The target was a Sel1 repeat family protein from Acidithiobacillus sulfuriphilus, or possibly one domain of it.

Target sequence: MSLFFYDMLPTCRSGFATGGVAMDNEAMEGVMLSARTAARLAGRTCRTLQRWCEEGALPSVAVNGKGKRMIPVDALAPLLPLPLDDGLRTLLGRVEGGDGEAALALGLMLMEAGKGAPALAWFQAAAEGGNADAMHWLYQAYFQGLGTPRNRTLGIKWLAEAALRGHAIALRQIEQLRLGP

Starting minibinder: MSEQEEIIEEIEELLAELEELAEENPEAQSNAEFFSNYYENIKEVPDPGKHLKLFLSMLKPAVRQVKEEMEQ

In silico complex, binder last:
């Protein structure tokens, strides 16, 4: 069993569809998320979200270029680990645009709300986008086995990547590895 | 009291708690050393504020995890 406080708990998803209308103008004017972002936010696989969109259980808008669907964030409200307000809507729009600082901020909000398993996923997304603070957070998580099985090698990899990006704490910690037991 | 001062107080309380747990649980000693050294490194950087928030986000679940392991 993971020792992290918030395992990736499956959330039963039923009754989330707002109806059969996938393309109303209000959905297109609001913040729209890809299936990938929506799945990560809801704690589901991308395949599951795509299936719900195809079946009409979840409103979505098909995007030119085929195969990509965008989901209004408000349609996801019952699935979200946080209350959806205007601040979160704006933040999620930045996350969809690939803003690693926004993904980091979301991870912190989730930690503050006691949602550790979803938070880990967002720190991972921020780190993959190049955010050094998130890389440093992942170092500690993997090194200590917090919310994930302990993997000290993967932790050191993230520490090194954070240090290469000039992360101040990571630079100090890497120097200390040479000097410590 | 400022947000940063509240965060620092909580950090120091949790670190003290972790060190007490480490006296009773040798497996917690490495955790206590790790977080103590990490906190010392935060104090050495010129703008610690966001680092303190990230540190607390990791320290709280770590202490909780140690306490749960000891209750087995």
């Amino acid at each position: 069993m993971s020792l992290f406080f918030y395992d990736m708990l499956p959330t039963c998803r039923s009754g989330f569809a707002t109806g059969g209308v996938a393309m109303d103008n209000e959905a297109m004017e609001g913040v729209m998320l890809s299936a990938r972002t929506a799945a990560r936010l809801a704690g589901r696989t991308c395949r599951t979200l795509q299936r719900w969109c195809e079946e009409g259980a979840l409103p979505s808008v098909a995007v030119n270029g085929k195969g990509k669907r965008m989901i209004p964030v408000d349609a996801l409200a019952p699935l979200l680990p946080l209350p959806l307000d205007d601040g979160l809507r704006t933040l999620l729009g930045r996350v969809e645009g690939g803003d690693g600082e926004a993904a980091l901020a979301l991870g912190l909000m989730l930690m503050e709300a006691g949602k550790g398993a979803p938070a880990l996923a967002w720190f991972q997304a921020a780190a993959e986008g190049g955010n050094a603070d998130a890389m440093h957070w992942l170092y500690q998580a993997y090194f200590q086995g917090l919310g994930t099985p302990r993997n000290r090698t993967l932790g050191i990899k993230w520490l090194a990547e954070a240090a290469l990006r000039g992360h101040a704490i990571a630079l100090r910690q890497i120097e200390q590895l040479r000097l410590g037991p | 009291m400022s947000e940063q001062e509240e965060i620092i107080e909580e950090i120091e309380e949790l670190l003290a708690e972790l060190e007490e747990l480490a006296e009773e649980n040798p497996e917690a000693q490495s955790n206590a050393e790790f977080f103590s050294n990490y906190y010392e490194n935060i104090k050495e950087v010129p703008d610690p504020g966001k680092h303190l928030k990230l540190f607390l986000s990791m320290l709280k679940p770590a202490v909780r995890q140690v306490k749960e392991e000891m209750e087995q």

All structures and binding effects described here were computed rather than measured.

Making E69L in the starting design, our first reference, left predicted binding about where it was. Neither the glutamate nor the leucine at this spot on the binder's third helix kept up any contact with the target, which may be why losing the charge mattered so little. The substitution was not kept.

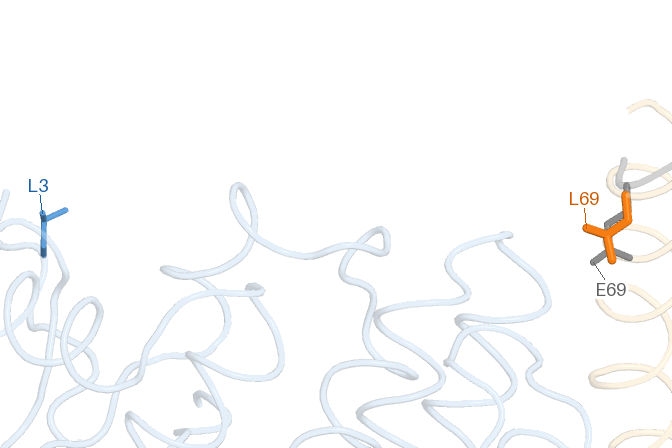
E69L near target L3, with the old side chain in gray, the new one in orange and the target residue in blue. Only one of the repeated predictions is pictured each time, with dashes for its possible hydrogen bonds; a bond that most other predictions lack is treated as absent in the text.

The K60L mutant, modelled with the target, appeared to be a far weaker binder and was dropped. Position 60 also lies on helix 3, and neither lysine nor leucine engaged the target consistently there, so the contacts did not explain the loss.

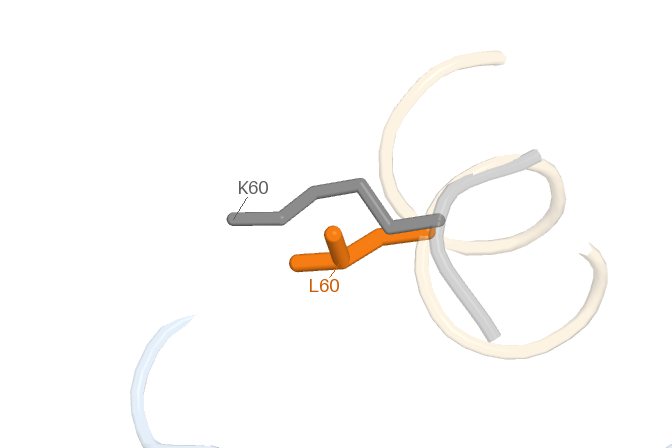
K60L, with no target residue close enough to be drawn.

Introduced together, F34D/K50D was a large setback for predicted binding. In the reference, F34 on helix 2 nestled against target Y139, Q140, F143 and Q144, while K50 on helix 3 formed a salt bridge with target D133. The mutant could not be placed reliably on the target and was discarded. Removing a well-packed ring could have done the damage, as could facing one aspartate with another.

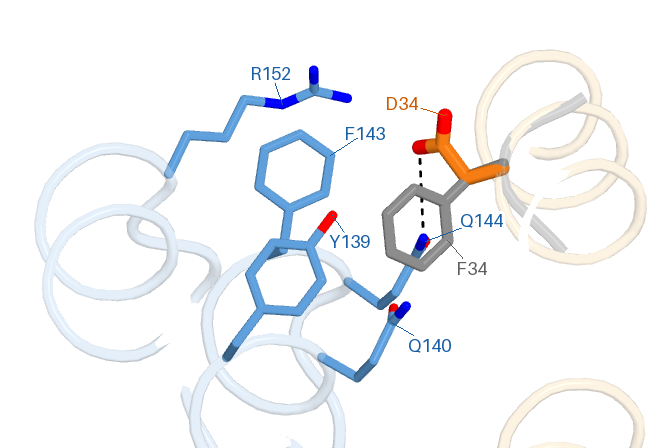
F34D among target Y139, Q140, F143, Q144 and R152.

With L54F, predicted binding went down, so the leucine stayed. From helix 3 it had rested against target L108, D133 and W137, whereas phenylalanine kept L108 and W137 but lost D133. Elsewhere, binder S30 gained a hydrogen bond to target R152 and binder F35 met target Q144, without making up the difference. A rigid ring may have fitted this site less well than a branched side chain.

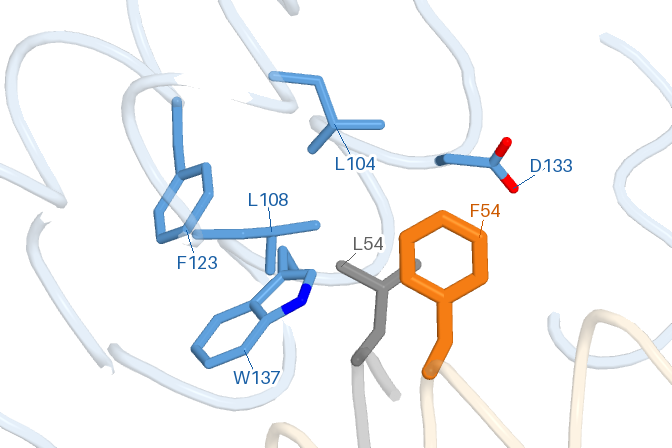
L54F with target L104, L108, F123, D133 and W137.

Modelled in the complex, Q65M looked like a much weaker binder and was set aside. The glutamine on helix 3 had only grazed target Q144, G145 and L146, while methionine settled against L146. Closer hydrophobic contact was not enough, perhaps because the backbone of this target loop suited a polar neighbour better.

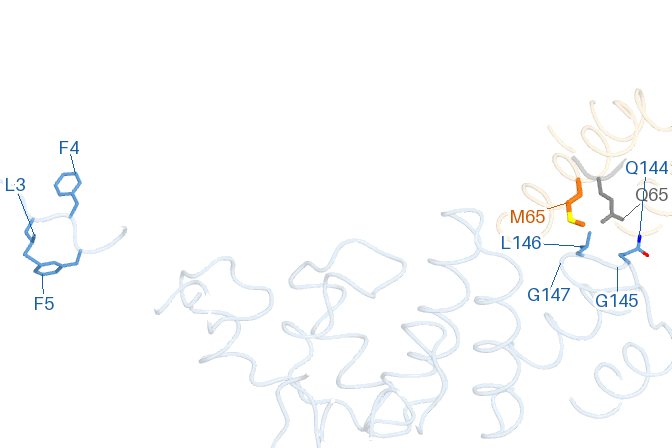
Q65M with nearby target residues, including F4, Q144, G145, L146 and G147.

The pair I42M/K53E dealt predicted binding a heavy blow. Binder I42, on helix 2, had leaned on target I169, and binder K53, on helix 3, had brushed target L108. No trustworthy bound arrangement emerged for the mutant, and the effect of the more flexible methionine could not be separated from that of the charge reversal. Neither was kept.

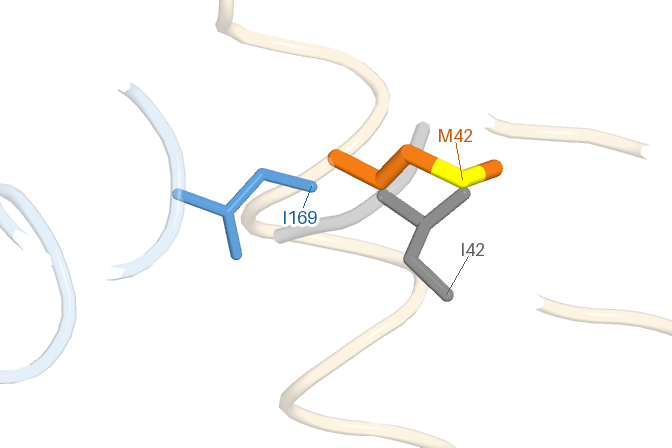
I42M beside target I169.

When P61D was made, predicted binding fell sharply, and the reference stood. The proline on helix 3 had made only glancing contact with target M111. Aspartate pressed against that methionine, while binder E27 gained a salt bridge to target R150 and binder Q65 settled on target L146. The likely cost was putting a charge, which prefers water, against a hydrophobic side chain.

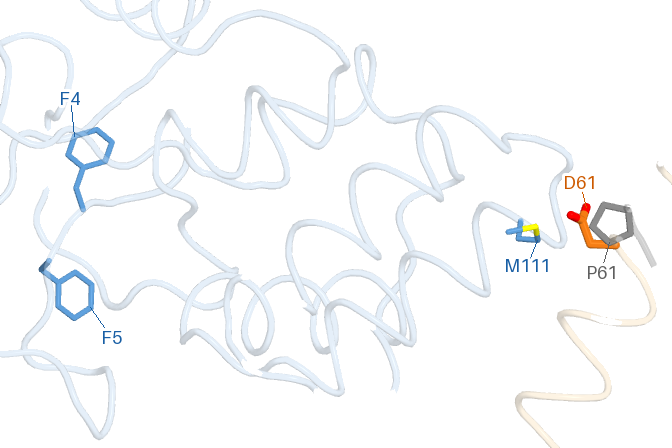
P61D with target F4, F5 and M111.

The modelled K60W mutant seemed a weaker binder and was also left behind. Tryptophan found no lasting partner on the target, just as lysine had not, although binder F35 picked up contact with target Q144. Both hydrophobic replacements at position 60 had lost ground, suggesting an indirect role for the lysine's charge or polarity.

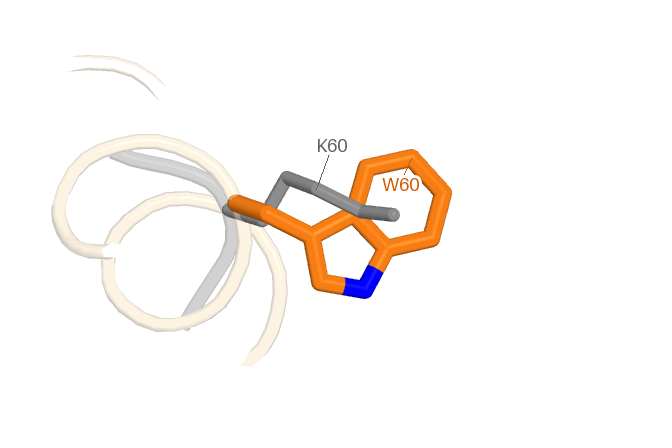
K60W, with no target residue within drawing range.

Combining M58W/R64A was a major step back for predicted binding, and both were dropped. On helix 3, M58 had been tucked among target W137, Q140, A141 and L146, whereas R64 had no persistent contact. The mutant's position on the target was too uncertain to interpret. Tryptophan may have been too bulky for the methionine's space, though the loss of the arginine could also have contributed.

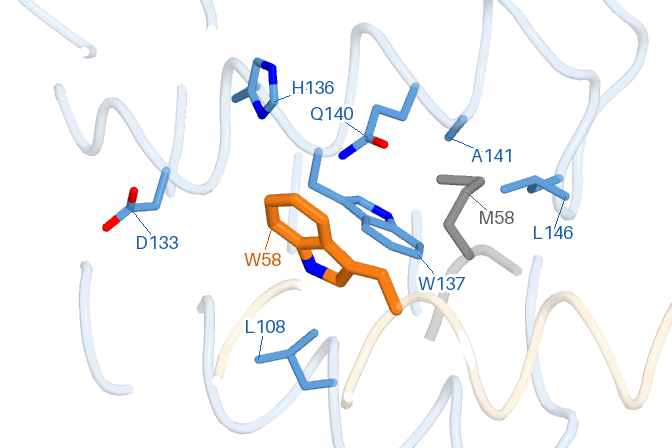
M58W with surrounding target residues, including W137, Q140, A141 and L146.

Making L54N/Q65V sent predicted binding far down. Binder L54 had lain against target L108, D133 and W137, and binder Q65 had skimmed target Q144, G145 and L146. The mutant gave no dependable complex and was not kept. Polar asparagine plausibly suited the largely hydrophobic patch poorly, and valine is less at home in a helix than glutamine, but neither was tested alone.

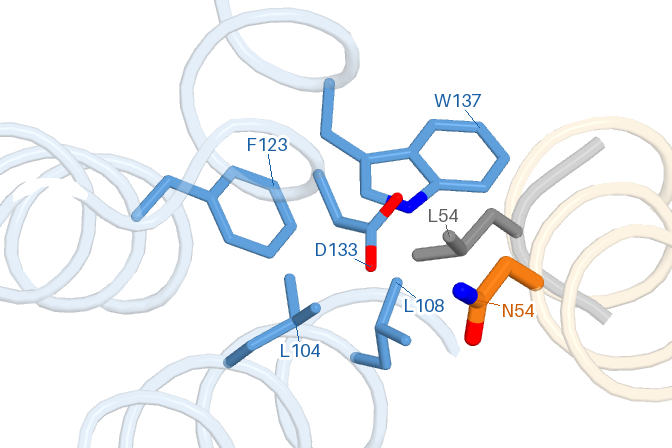
L54N with target L104, L108, F123, D133 and W137.

The Y38M/S57I mutant, modelled with the target, appeared to be a stronger binder. On helix 2, Y38 had contacted target H136, Q140 and I169, with a hydrogen bond to Q140. Methionine gave up that bond, stayed against H136 and Q140, and exchanged I169 for target Q173. On helix 3, S57 had hydrogen-bonded to target W137, whereas isoleucine lay against both W137 and target L108. Binder F35 also reached target Q144. Nonpolar packing may have outweighed the lost hydrogen bonds, although neither substitution could be credited alone. Both went into the new reference.

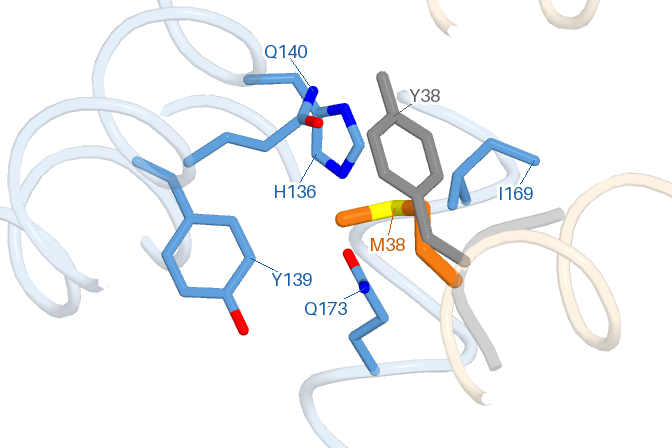
Y38M among target H136, Y139, Q140, I169 and Q173.

Added to this reference, N31T was a severe setback for predicted binding and was rejected. The asparagine on helix 2 was by then only just in touch with target Q144, and threonine formed a hydrogen bond to it. The contacts offered no explanation, a reminder that an added hydrogen bond need not improve a design.

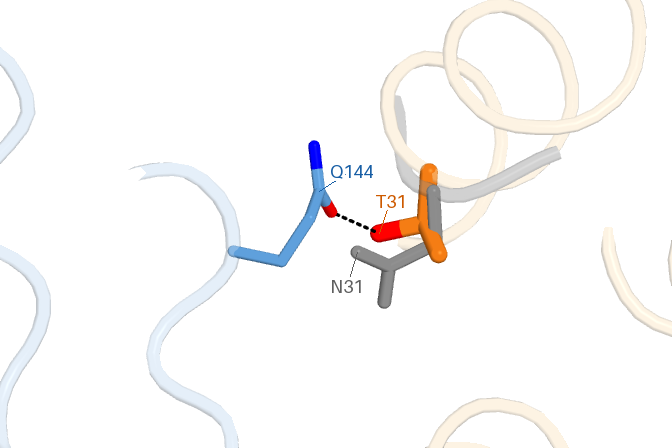
N31T next to target Q144.

With P61V, predicted binding went up. In the reference, the proline already sat against target M111, and valine did the same. Over on helix 2, binder E27 gained a salt bridge to target R150 and binder S30 a hydrogen bond to target Q144. Valine has the backbone NH that proline lacks, which may have steadied helix 3. Aspartate had offered that too, so staying nonpolar beside M111 probably mattered. P61V joined Y38M/S57I in the reference.

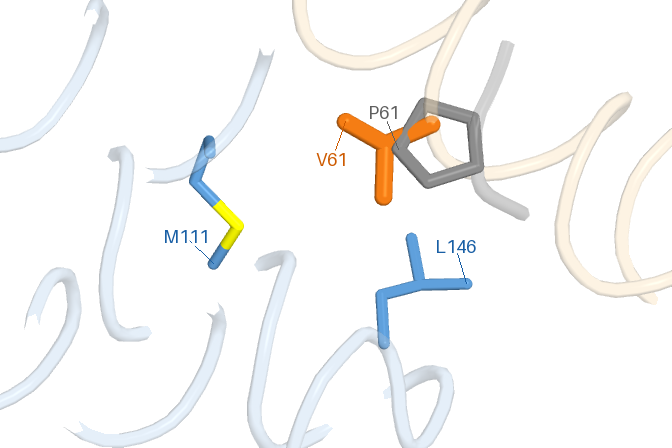
P61V with target M111 and L146.

In the modelled complex, N41H/K50N came out as a weaker binder and was not carried forward. Histidine at position 41 on helix 2 preserved the asparagine's hydrogen bonds to target R172 and Q176 and its packing with R172, and added packing with Q176. At binder position 50, close packing and a salt bridge with target D133 gave way to a hydrogen bond. Binder F35 also lost target Q144, and binder V45 lost target A168. The missing charge pair was a plausible cause, but K50 was never changed alone.

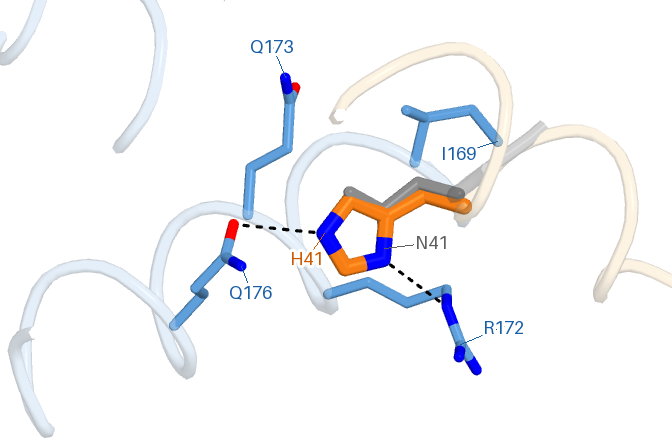
N41H with target I169, R172, Q173 and Q176.

Introducing M58S was an improvement for predicted binding, and it was kept. Methionine had spanned target W137, Q140, A141 and L146, while the much smaller serine stayed against W137 and hydrogen-bonded to Q140. Some packing disappeared elsewhere, as binder F35, M38 and L54 lost target L146, Q173 and L108, respectively. A small polar residue may have relieved crowding while giving Q140 a partner, a reading consistent with the poor showing of the mutant that carried tryptophan here.

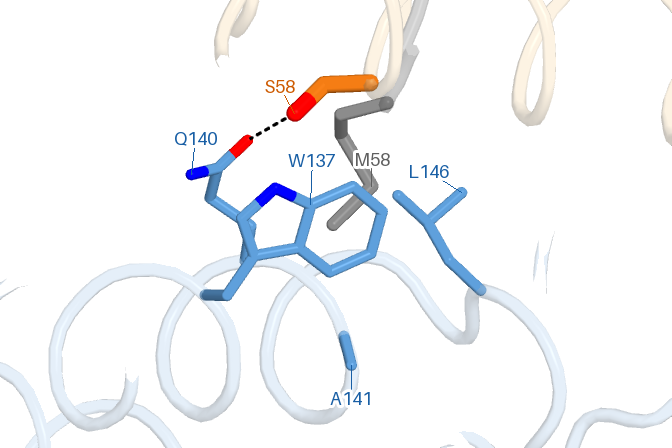
M58S with target W137, Q140, A141 and L146.

The best design overall carried Y38M/S57I/M58S/P61V. It was predicted to bind far better than the starting design, with a confidently modelled interface.

Final sequence: MSEQEEIIEEIEELLAELEELAEENPEAQSNAEFFSNMYENIKEVPDPGKHLKLFLISLKVAVRQVKEEMEQ

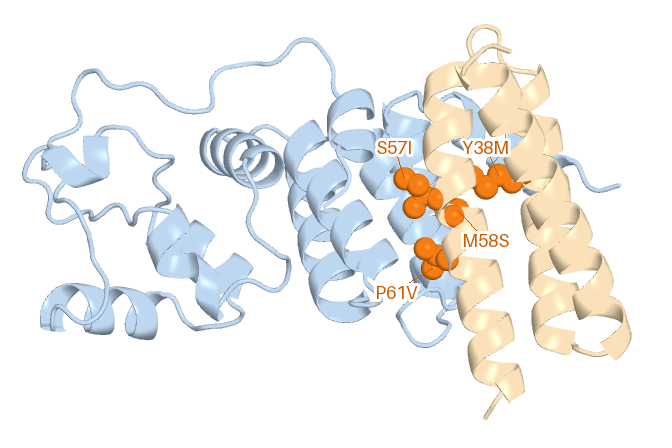
The whole final complex, with the target in pale blue, the binder in pale orange and the Y38M/S57I/M58S/P61V side chains as orange spheres.

For this target, the predictions favored an interface carried by binder helices 2 and 3. On helix 2, that meant an aromatic F34 against target Y139 and F143, a flexible nonpolar M38 against target H136 and Q140, and a hydrophobic I42 that joined V45 in the following loop to cover target I169. Polar residues flanked this strip: binder E27 paired with target R150, binder S30 and N31 hydrogen-bonded to target Q144, and binder N41 did so to target R172 and Q176.

On helix 3, they favored a positive K50 facing target E101 and D133, and leucine over phenylalanine at position 54. A branched hydrophobic I57, tested only alongside M38, met target F4, L108, E112 and W137. Binder position 58 did best with a small hydrogen-bonding residue beside target Q140, and position 61 with a compact nonpolar one against target M111. In the final model, the binder's long polar R64 and Q65 hydrogen-bonded to the target backbone, at M111 and E112 and at G145 and G147, respectively.

The predictions argued against hydrophobic replacements for binder K60, a negative charge at 61, methionine at 65 and threonine at 31. With less certainty, since the evidence came from paired substitutions, they also discouraged giving up F34 or K50, making position 54 polar or adding bulk at 58. Matching each side chain's size and polarity to its neighbours seemed to count for more than simply adding contacts.